# Reading a computed binder against the endoribonuclease EndoA

## What is the target?

The target is the endoribonuclease EndoA from an unclassified Clostridium; the sequence shown may be one domain of it. Enzymes of this family cut RNA and typically act as the toxin half of a bacterial toxin-antitoxin pair.

Target sequence: MKKEKYEIGDIVFVSKYKYENGEDGNNHLFVIISNDNEYIPIEYFGMIVSSQIKKAKYKSNVKIIKNNENGLHQDSIVKCDYIYKFPSKNIVMKIGRVDIDDYLKFIEIYNKFLEKVNEKITEKINL

The binder is a minibinder of 63 residues, built from helices.

Starting design: MSRAIRRNQIKFLLRSAREHLDNGDDDATIERMVRLLRLYGRDFADDEELVAALERVFRRARQ

The two are predicted to dock like this:
């Protein structure tokens, strides 16, 4: 069992994460949004970081400019519409971390997107 | 998102808010953190330590 601890805001490279349907995913970069245990996390929760910069046109995606703190090799986007779960043992390495303003933006967009989904569900129920 | 995940987000935001308040940092960023803390903290009224920490930050942010 790995004893390394990663923090909220860290950008990490993760191997073999799983989709919700149980299928194995590819390797990906994630920004850590939260964890399951403050002291010794077994699982982390994060948003995908992607180099497909053209996808910044989508409302739930946030452009992030590479810098020394975040350690990105190129400008990227963060997909803020979904939070993925991955075990700590699948984290290969930390490459950097985002600042608080970026973290707040990701969460604010995630919450706004979740609110929009709930409104659509409420409208259907009331019909 | 589970209660544990939300609690750890709150703890992170509390640390960040305290740090910004200690440094005299930008009020806009502090306000954004406080807004999230109020939103997320509603579900933790039974966690006395967390509530006390939240109230301390809210008091400082109002000054």

Both the structures and the outcomes described here come from computation; nothing has been measured in a laboratory.

## Where does the starting design sit?

It sits on a site with two kinds of surface. One is a target helix carrying Ile100, Asp101, Tyr103, Leu104, Ile107, Glu108 and Asn111, which mixes greasy side chains with acidic and polar ones. The other is a patch of strands and loops with Ser34, Asn35, Glu38, Phe45 and Ile83.

Two binder helices do the work. On helix 1, the binder's Ile5 lies against the target's Phe45, Asn8 hydrogen-bonds to Asn35, Gln9 hydrogen-bonds to Tyr103, and Phe12 rests among Ile8, Ile100 and Tyr103. On helix 2, Arg32 forms salt bridges with Asp101 and Glu108, Met33 touches Ile100 and Leu104, Leu36 covers Ile107, and Tyr40 hydrogen-bonds to Asn111.

Each variant below is compared with the current lead, which at first is the starting design.

## 1. What happens when Leu36 on helix 2 becomes valine, L36V?

The variant is predicted to bind far worse, so the starting design remains the current lead. In the lead, the binder's Leu36 covers the target's Ile107. With valine there, the model no longer settles on a reliable placement, so no new contacts can be read. The likely reason is size: valine is still greasy but shorter, and probably covers Ile107 less well.

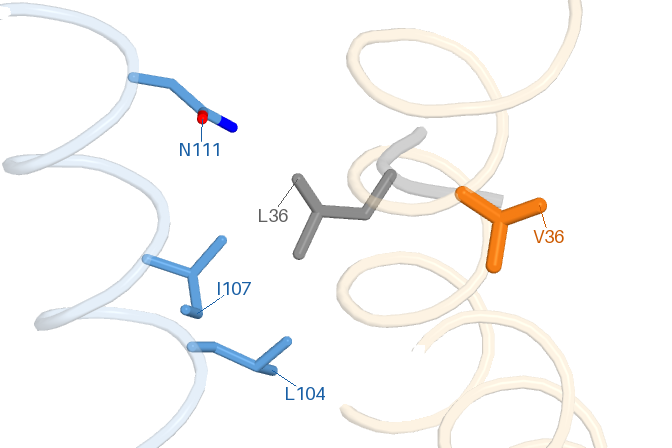
L36V, with the variant laid onto the earlier design's pose, near the target's Leu104, Ile107 and Asn111; the old side chain is gray, the new one orange and the target's residues blue. Each close-up shows one of several predicted models, with close polar atoms joined by dashes; only those that persist from model to model count as bonds in the text.

## 2. What does a tyrosine bring in place of His20 on helix 1, H20Y?

Predicted affinity is higher, and H20Y becomes the current lead. Both the old histidine and the new tyrosine lie against the target's Ile100, so the partner does not change. What changes is the side chain: tyrosine offers a larger aromatic surface, which plausibly suits a greasy isoleucine better. The gain comes despite a loss elsewhere, as the binder's Arg32 gives up its hydrogen bond to the backbone of Asp101.

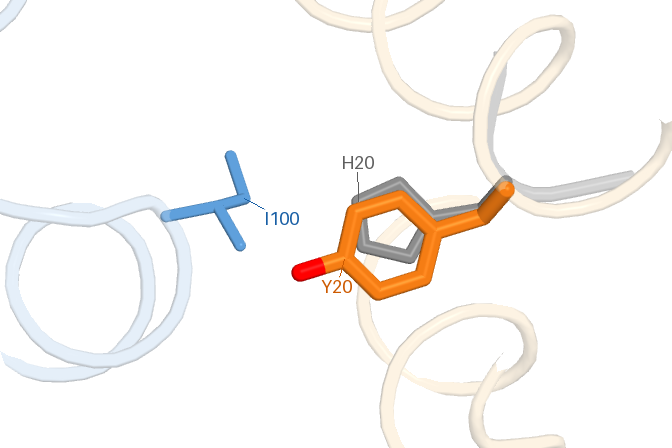
H20Y beside the target's Ile100.

## 3. Can a charged side chain replace Leu39 on helix 2, L39R?

This variant is predicted to bind far worse, and the current lead stays. Leu39 hardly meets the target, coming only near Asn111. The new arginine does more on paper: it rests against Asn111 and forms a salt bridge with the target's Glu115. Meanwhile, on helix 1, Arg7 loses its contact with Asn37, and Asn8 loses its hydrogen bond to Ser34 and its contact with Asn35. Perhaps the new charge pair does not make up for those losses.

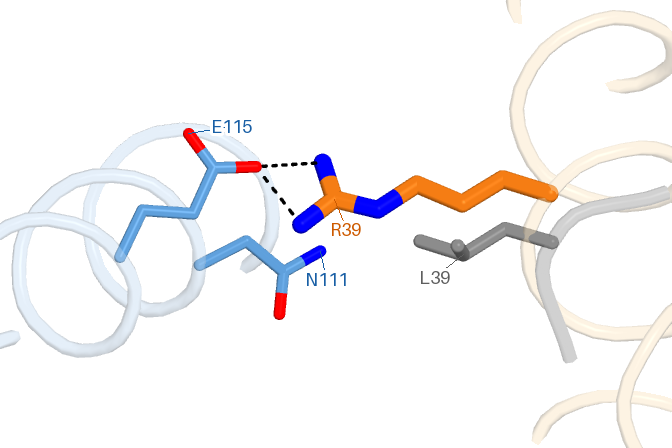
L39R near the target's Asn111 and Glu115.

## 4. What if Gln9 on helix 1 turns into tyrosine, Q9Y?

Predicted affinity is far lower, so the substitution is dropped. The binder's Gln9 touches the target's Ser34 and hydrogen-bonds to Tyr103. Once tyrosine takes its place, the predicted arrangement becomes too uncertain to list contacts. Tyrosine is also polar, but it is much bulkier and lacks the amide, so it is probably a poor stand-in here.

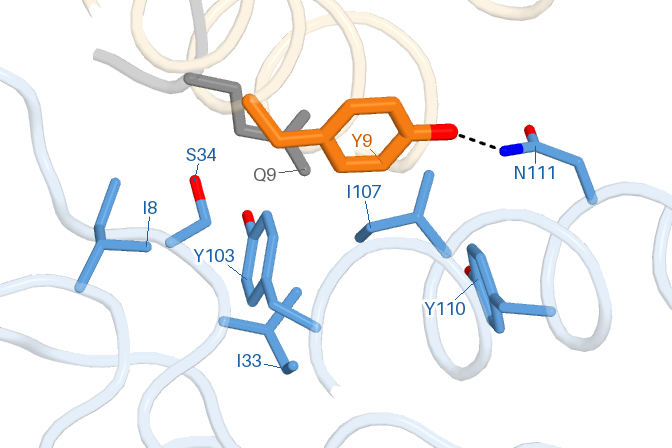
Q9Y among the target's Ile8, Ile33, Ser34, Tyr103, Ile107, Tyr110 and Asn111.

## 5. Does Arg7 on helix 1 tolerate a shorter polar side chain, R7N?

It does not, by this prediction: the variant is expected to bind far worse, and the current lead is kept. Arg7 lies along the target's Asn37, whereas the new asparagine scarcely reaches it. The binder's Lys11 also loses its hydrogen bond to Asn37, while Tyr40 gains a contact with Ile107. Asparagine's shorter reach is the likely cause of the weakened hold on Asn37.

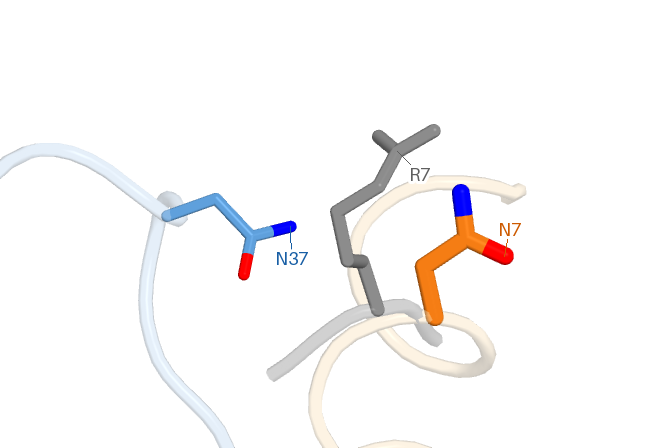
R7N near the target's Asn37.

## 6. What is left if Asn8 on helix 1 loses its side chain, N8G?

The variant is predicted to bind far worse, and the lead does not change. Asn8 is a busy residue: its side chain hydrogen-bonds to the target's Ser34 and Asn35, including the backbone of Asn35, and it also touches Asn37. Glycine keeps only a hydrogen bond from its own backbone to Asn37.

Some neighbors pick up contacts: Met1 meets Tyr110, Ala4 makes a backbone hydrogen bond to Asn37, and Ile5 reaches Ile83. Others lose them, with Gln9 leaving Ser34 and Lys11 dropping its hydrogen bond to Asn37. The simplest inference is that these gains do not replace the missing amide.

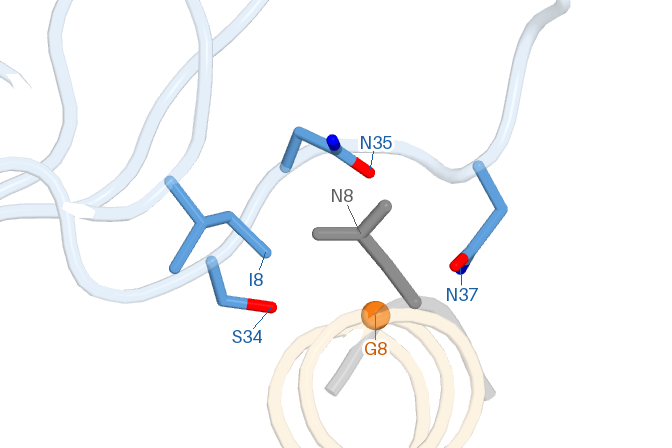
N8G near the target's Ile8, Ser34, Asn35 and Asn37.

## 7. Would a greasy residue serve at position 9, Q9I?

Predicted affinity drops by a large margin, and Gln9 stays in the lead. The isoleucine does find greasy partners, the target's Leu104 and Ile107, but it gives up the contact with Ser34 and the hydrogen bond to Tyr103. The whole binder also sits differently on the target, so the two interfaces cannot be compared residue by residue. Isoleucine has no polar group to replace the amide, which may be why the original placement is not kept.

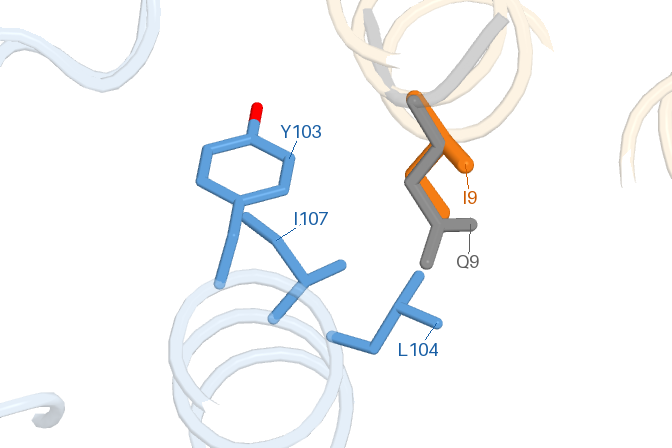
Q9I, with the old binder laid onto the new pose, near the target's Tyr103, Leu104 and Ile107.

## 8. Is there room for a ring at Leu13 on helix 1, L13F?

Apparently not: this variant is predicted to bind far worse, and the lead stands. Leu13 lies at the margin of the interface, only just near the target's Tyr103 and Leu104. With phenylalanine, the model gives no dependable placement. Both residues are greasy, so the added bulk is the more likely problem.

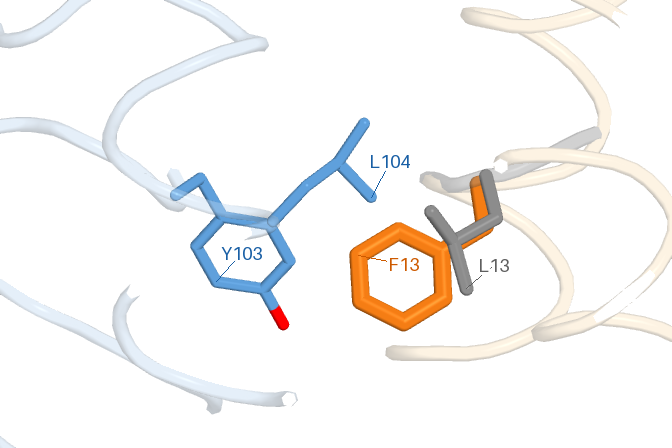
L13F, with the variant laid onto the earlier design's pose, near the target's Tyr103 and Leu104.

## 9. How does helix 2 fare with alanine at position 36, L36A?

It fares badly, with predicted affinity far lower, and the current lead is unchanged. Leu36 is the residue that covers the target's Ile107. Alanine keeps only a stub of that greasy side chain, and the binder's position on the target becomes unclear in the model. As with valine at this position, lost size is a reasonable explanation.

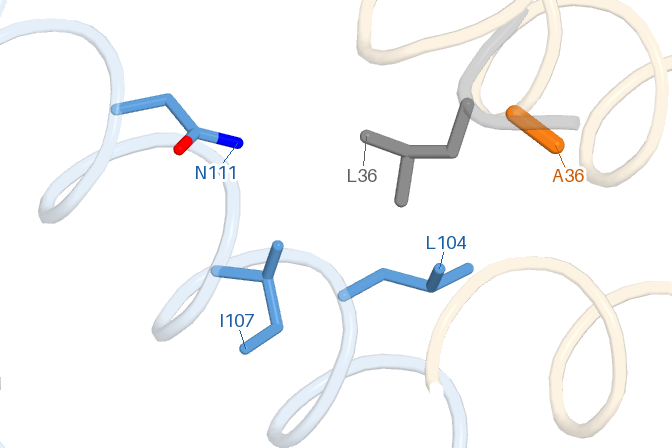
L36A near the target's Leu104, Ile107 and Asn111.

## 10. Can methionine do the job of Arg32 on helix 2, R32M?

The prediction is far weaker binding, and the arginine remains. Arg32 forms salt bridges with the target's Asp101 and Glu108 and also lies against Leu104. Methionine is long and could in principle still meet a leucine, but it has no charge. No trustworthy placement emerges for the variant, plausibly because two acidic residues lose their positive partner.

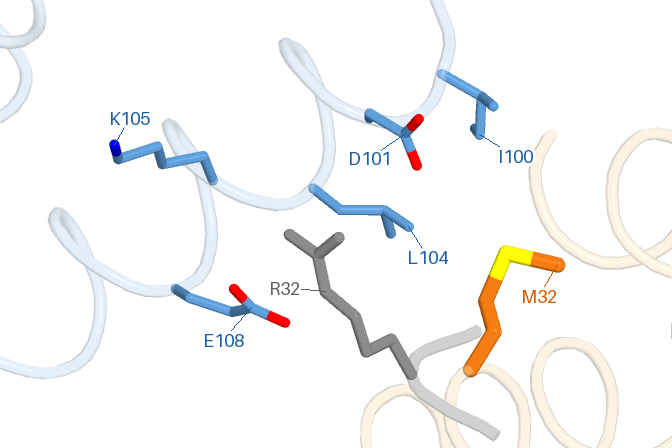
R32M, with the variant laid onto the earlier design's pose, near the target's Ile100, Asp101, Leu104, Lys105 and Glu108.

## 11. What happens when small Ser16 on helix 1 becomes tryptophan, S16W?

Predicted affinity is far lower, and the lead carries on with serine. Ser16 makes only slight contact with the target's Ile100. Tryptophan is the largest of the standard side chains, and with it the model loses a clear picture of how the binder docks. Crowding at a spot occupied by a small residue is the likely trouble.

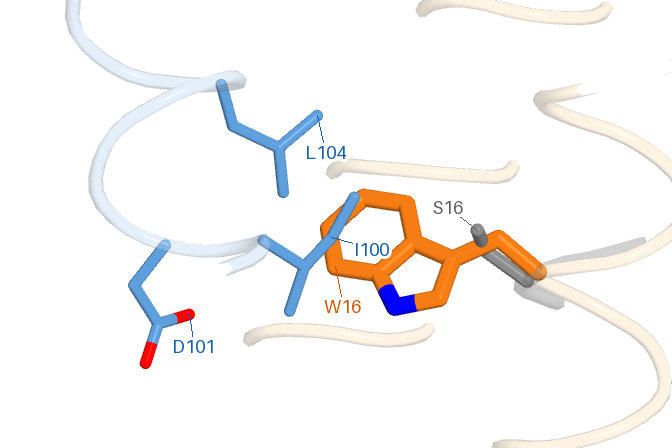
S16W, with the variant laid onto the earlier design's pose, near the target's Ile100, Asp101 and Leu104.

## 12. Does a charge reversal away from the interface matter, R56E on helix 3?

It seems to: the variant is predicted to bind worse, though not drastically so, and the lead is kept. Neither the old arginine nor the new glutamate has a lasting contact with the target. Changes appear elsewhere instead. The binder's Lys11 gains a salt bridge with Glu38 and Tyr40 gains a contact with Ile107, while Arg7 loses Asn37 and Asn8 loses both its hydrogen bond to Ser34 and its contact with Asn35. The contacts do not show how a change at position 56 causes these shifts.

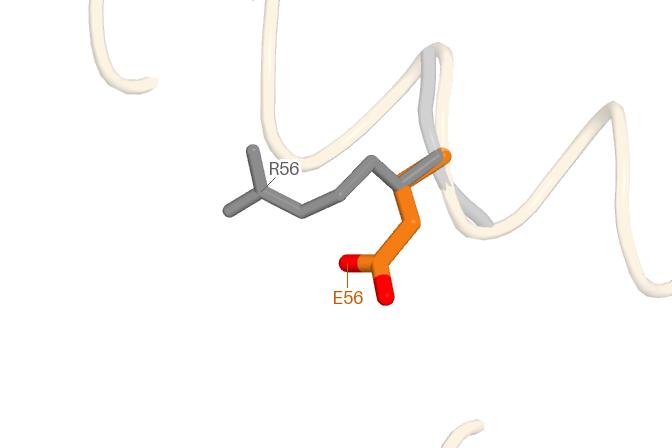
R56E, where no target residue is close enough to be drawn.

## 13. Can another polar residue replace Tyr40 on helix 2, Y40Q?

This variant is predicted to bind far worse, so Tyr40 stays. The tyrosine hydrogen-bonds to the target's Asn111. Glutamine can also form hydrogen bonds, yet with it the model cannot place the binder with any certainty. Polarity alone therefore does not seem to be enough; the tyrosine's aromatic ring, which glutamine lacks, may matter too.

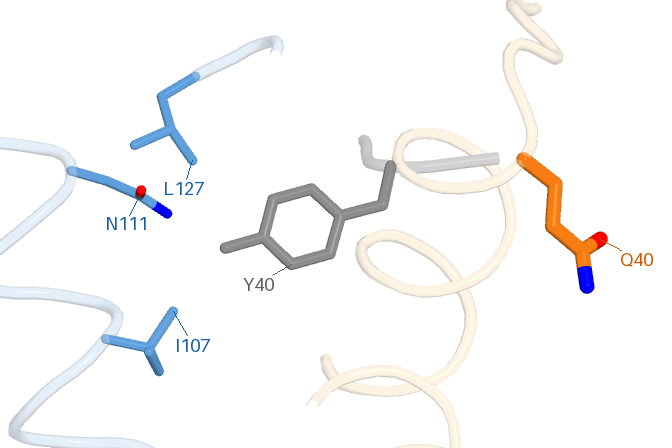
Y40Q, with the variant laid onto the earlier design's pose, near the target's Ile107, Asn111 and Leu127.

## 14. What follows from removing the charge of Asp43 on helix 2, D43Q?

Predicted affinity falls far below that of the current lead, which is retained. Position 43 has no stable contact with the target before or after the substitution. The changes that do appear look favorable: Arg32 hydrogen-bonds to the backbone of Asp101, and Tyr40 touches Ile107. The contacts therefore leave this result unexplained.

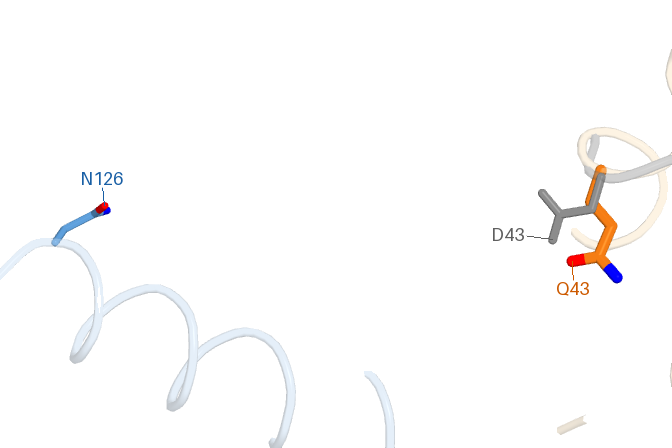
D43Q near the target's Asn126.

## 15. Does an aromatic residue help at Arg6 on helix 1, R6F?

No, the variant is predicted to bind worse, by a moderate step, and the lead stays as it is. Arg6 has no settled partner on the target, and neither does the phenylalanine that replaces it. A greasy ring gains nothing visible here, and the contacts offer no explanation for the decline.

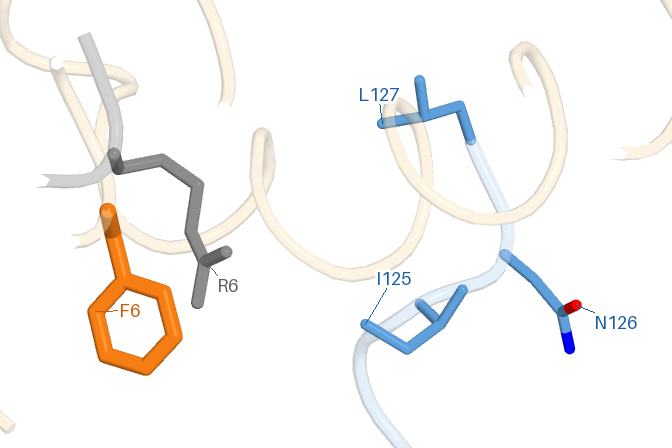
R6F near the target's Ile125, Asn126 and Leu127.

## 16. Is L36V any different now that the lead carries Tyr20?

The answer is the same as on the starting design: the variant is predicted to bind far worse, and Leu36 is kept. The leucine still covers the target's Ile107 in the lead, and valine again leaves the docking unresolved. The tyrosine at position 20 does not rescue the shorter side chain, which fits the idea that size matters at position 36.

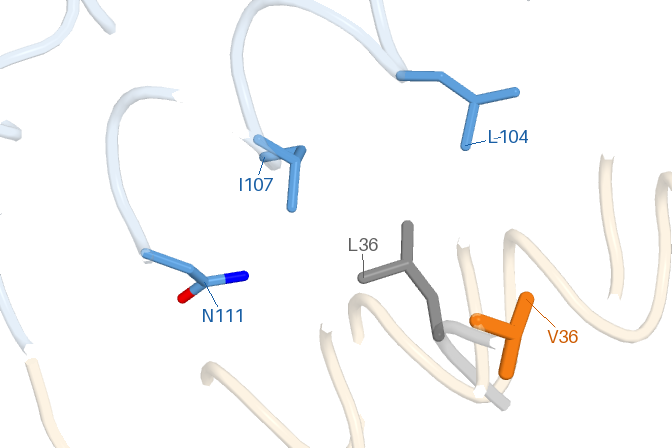
L36V near the target's Leu104, Ile107 and Asn111.

## 17. Can Ile5 on helix 1 become smaller and more polar, I5T?

Predicted affinity is far lower, and the isoleucine remains. Ile5 does two things in the lead: its backbone hydrogen-bonds to the target's Ser34, and its side chain rests against Phe45. Threonine leaves the model without a firm placement. Since threonine is less greasy than isoleucine, it is probably a weaker partner for a phenylalanine.

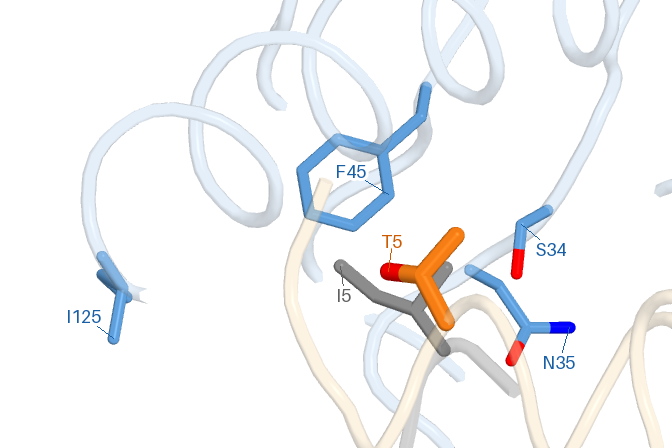
I5T near the target's Ser34, Asn35, Phe45 and Ile125.

## 18. What about phenylalanine at position 9, Q9F?

The variant is predicted to bind far worse, and Gln9 holds its place in the current lead. Glutamine's contact with the target's Ser34 and its hydrogen bond to Tyr103 have no visible replacement, because the model reaches no firm answer on how this variant docks. Phenylalanine is bulkier and has no amide, and either difference could be to blame.

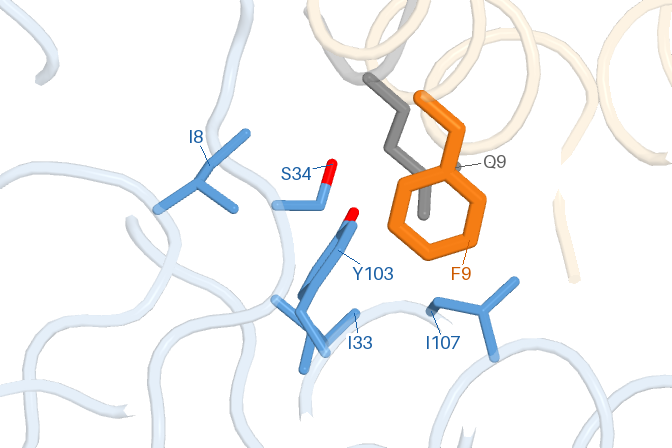
Q9F among the target's Ile8, Ile33, Ser34, Tyr103 and Ile107.

## 19. And a larger greasy residue at position 5, I5F?

This variant is predicted to bind better, and it becomes the current lead. The backbone hydrogen bond from position 5 to the target's Ser34 survives. The isoleucine's side chain touched only Phe45, whereas the phenylalanine meets Ser34, Phe45 and Ile83. Nearby, Met1 gains a contact with Tyr110 and Ala4 one with Asp36, while Gln9 loses its contact with Ser34. The broader aromatic side chain probably covers more of this greasy patch.

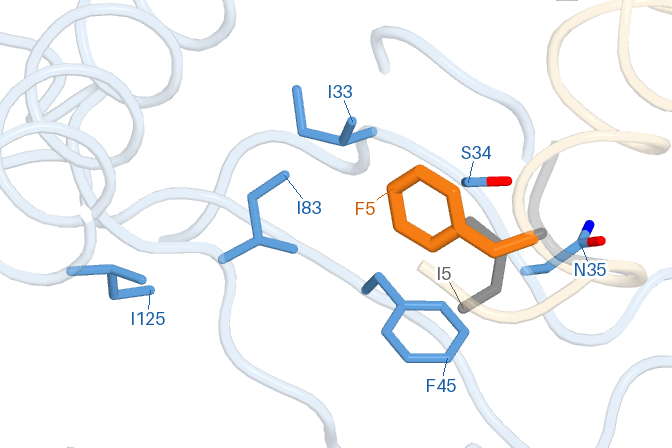
I5F near the target's Ile33, Ser34, Asn35, Phe45, Ile83 and Ile125.

## Which design comes out on top?

The overall best is the starting design with two substitutions, H20Y and I5F. It is predicted to bind far better than the starting design, and its modelled interface is confident. Whether it binds in reality is unknown.

Final design: MSRAFRRNQIKFLLRSAREYLDNGDDDATIERMVRLLRLYGRDFADDEELVAALERVFRRARQ

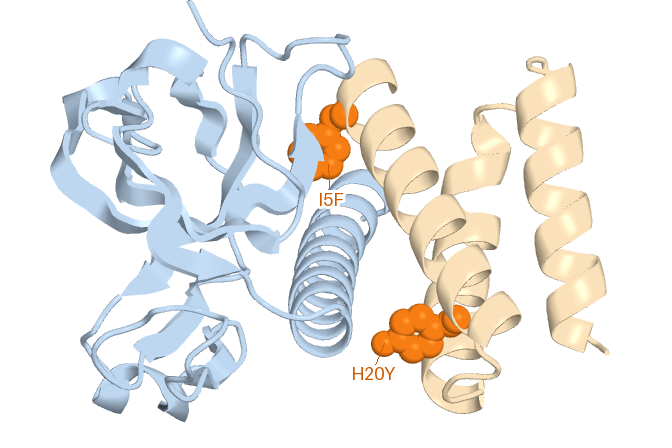
The whole final complex, with the target in pale blue, the binder in pale orange and the side chains that differ from the start shown as orange spheres.

## What does this target want from a binder?

The predictions favor greasy, well-sized side chains where the target is greasy. Position 5 does best with phenylalanine against Phe45 and Ile83, while threonine fares badly. Position 20 favors tyrosine over histidine against Ile100. Position 36 wants the full size of leucine over Ile107, since both valine and alanine lose heavily. Phe12 and Met33 also cover greasy target residues, but they are untested here.

They also favor specific polar partners. Arg32 answers Asp101 and Glu108 with its charge, and methionine cannot. Asn8 serves Ser34 and Asn35 through its amide, Arg7 reaches Asn37, and Tyr40 meets Asn111. Position 9 favors glutamine, which hydrogen-bonds to Tyr103; tyrosine, isoleucine and phenylalanine all do far worse there.

What should be avoided? The predictions speak against extra bulk at positions 13 and 16, and against arginine at position 39 even though it gains a salt bridge. Positions without direct contact are not free to change either: the substitutions tried at 6, 43 and 56 all lower predicted affinity, for reasons the contacts do not reveal.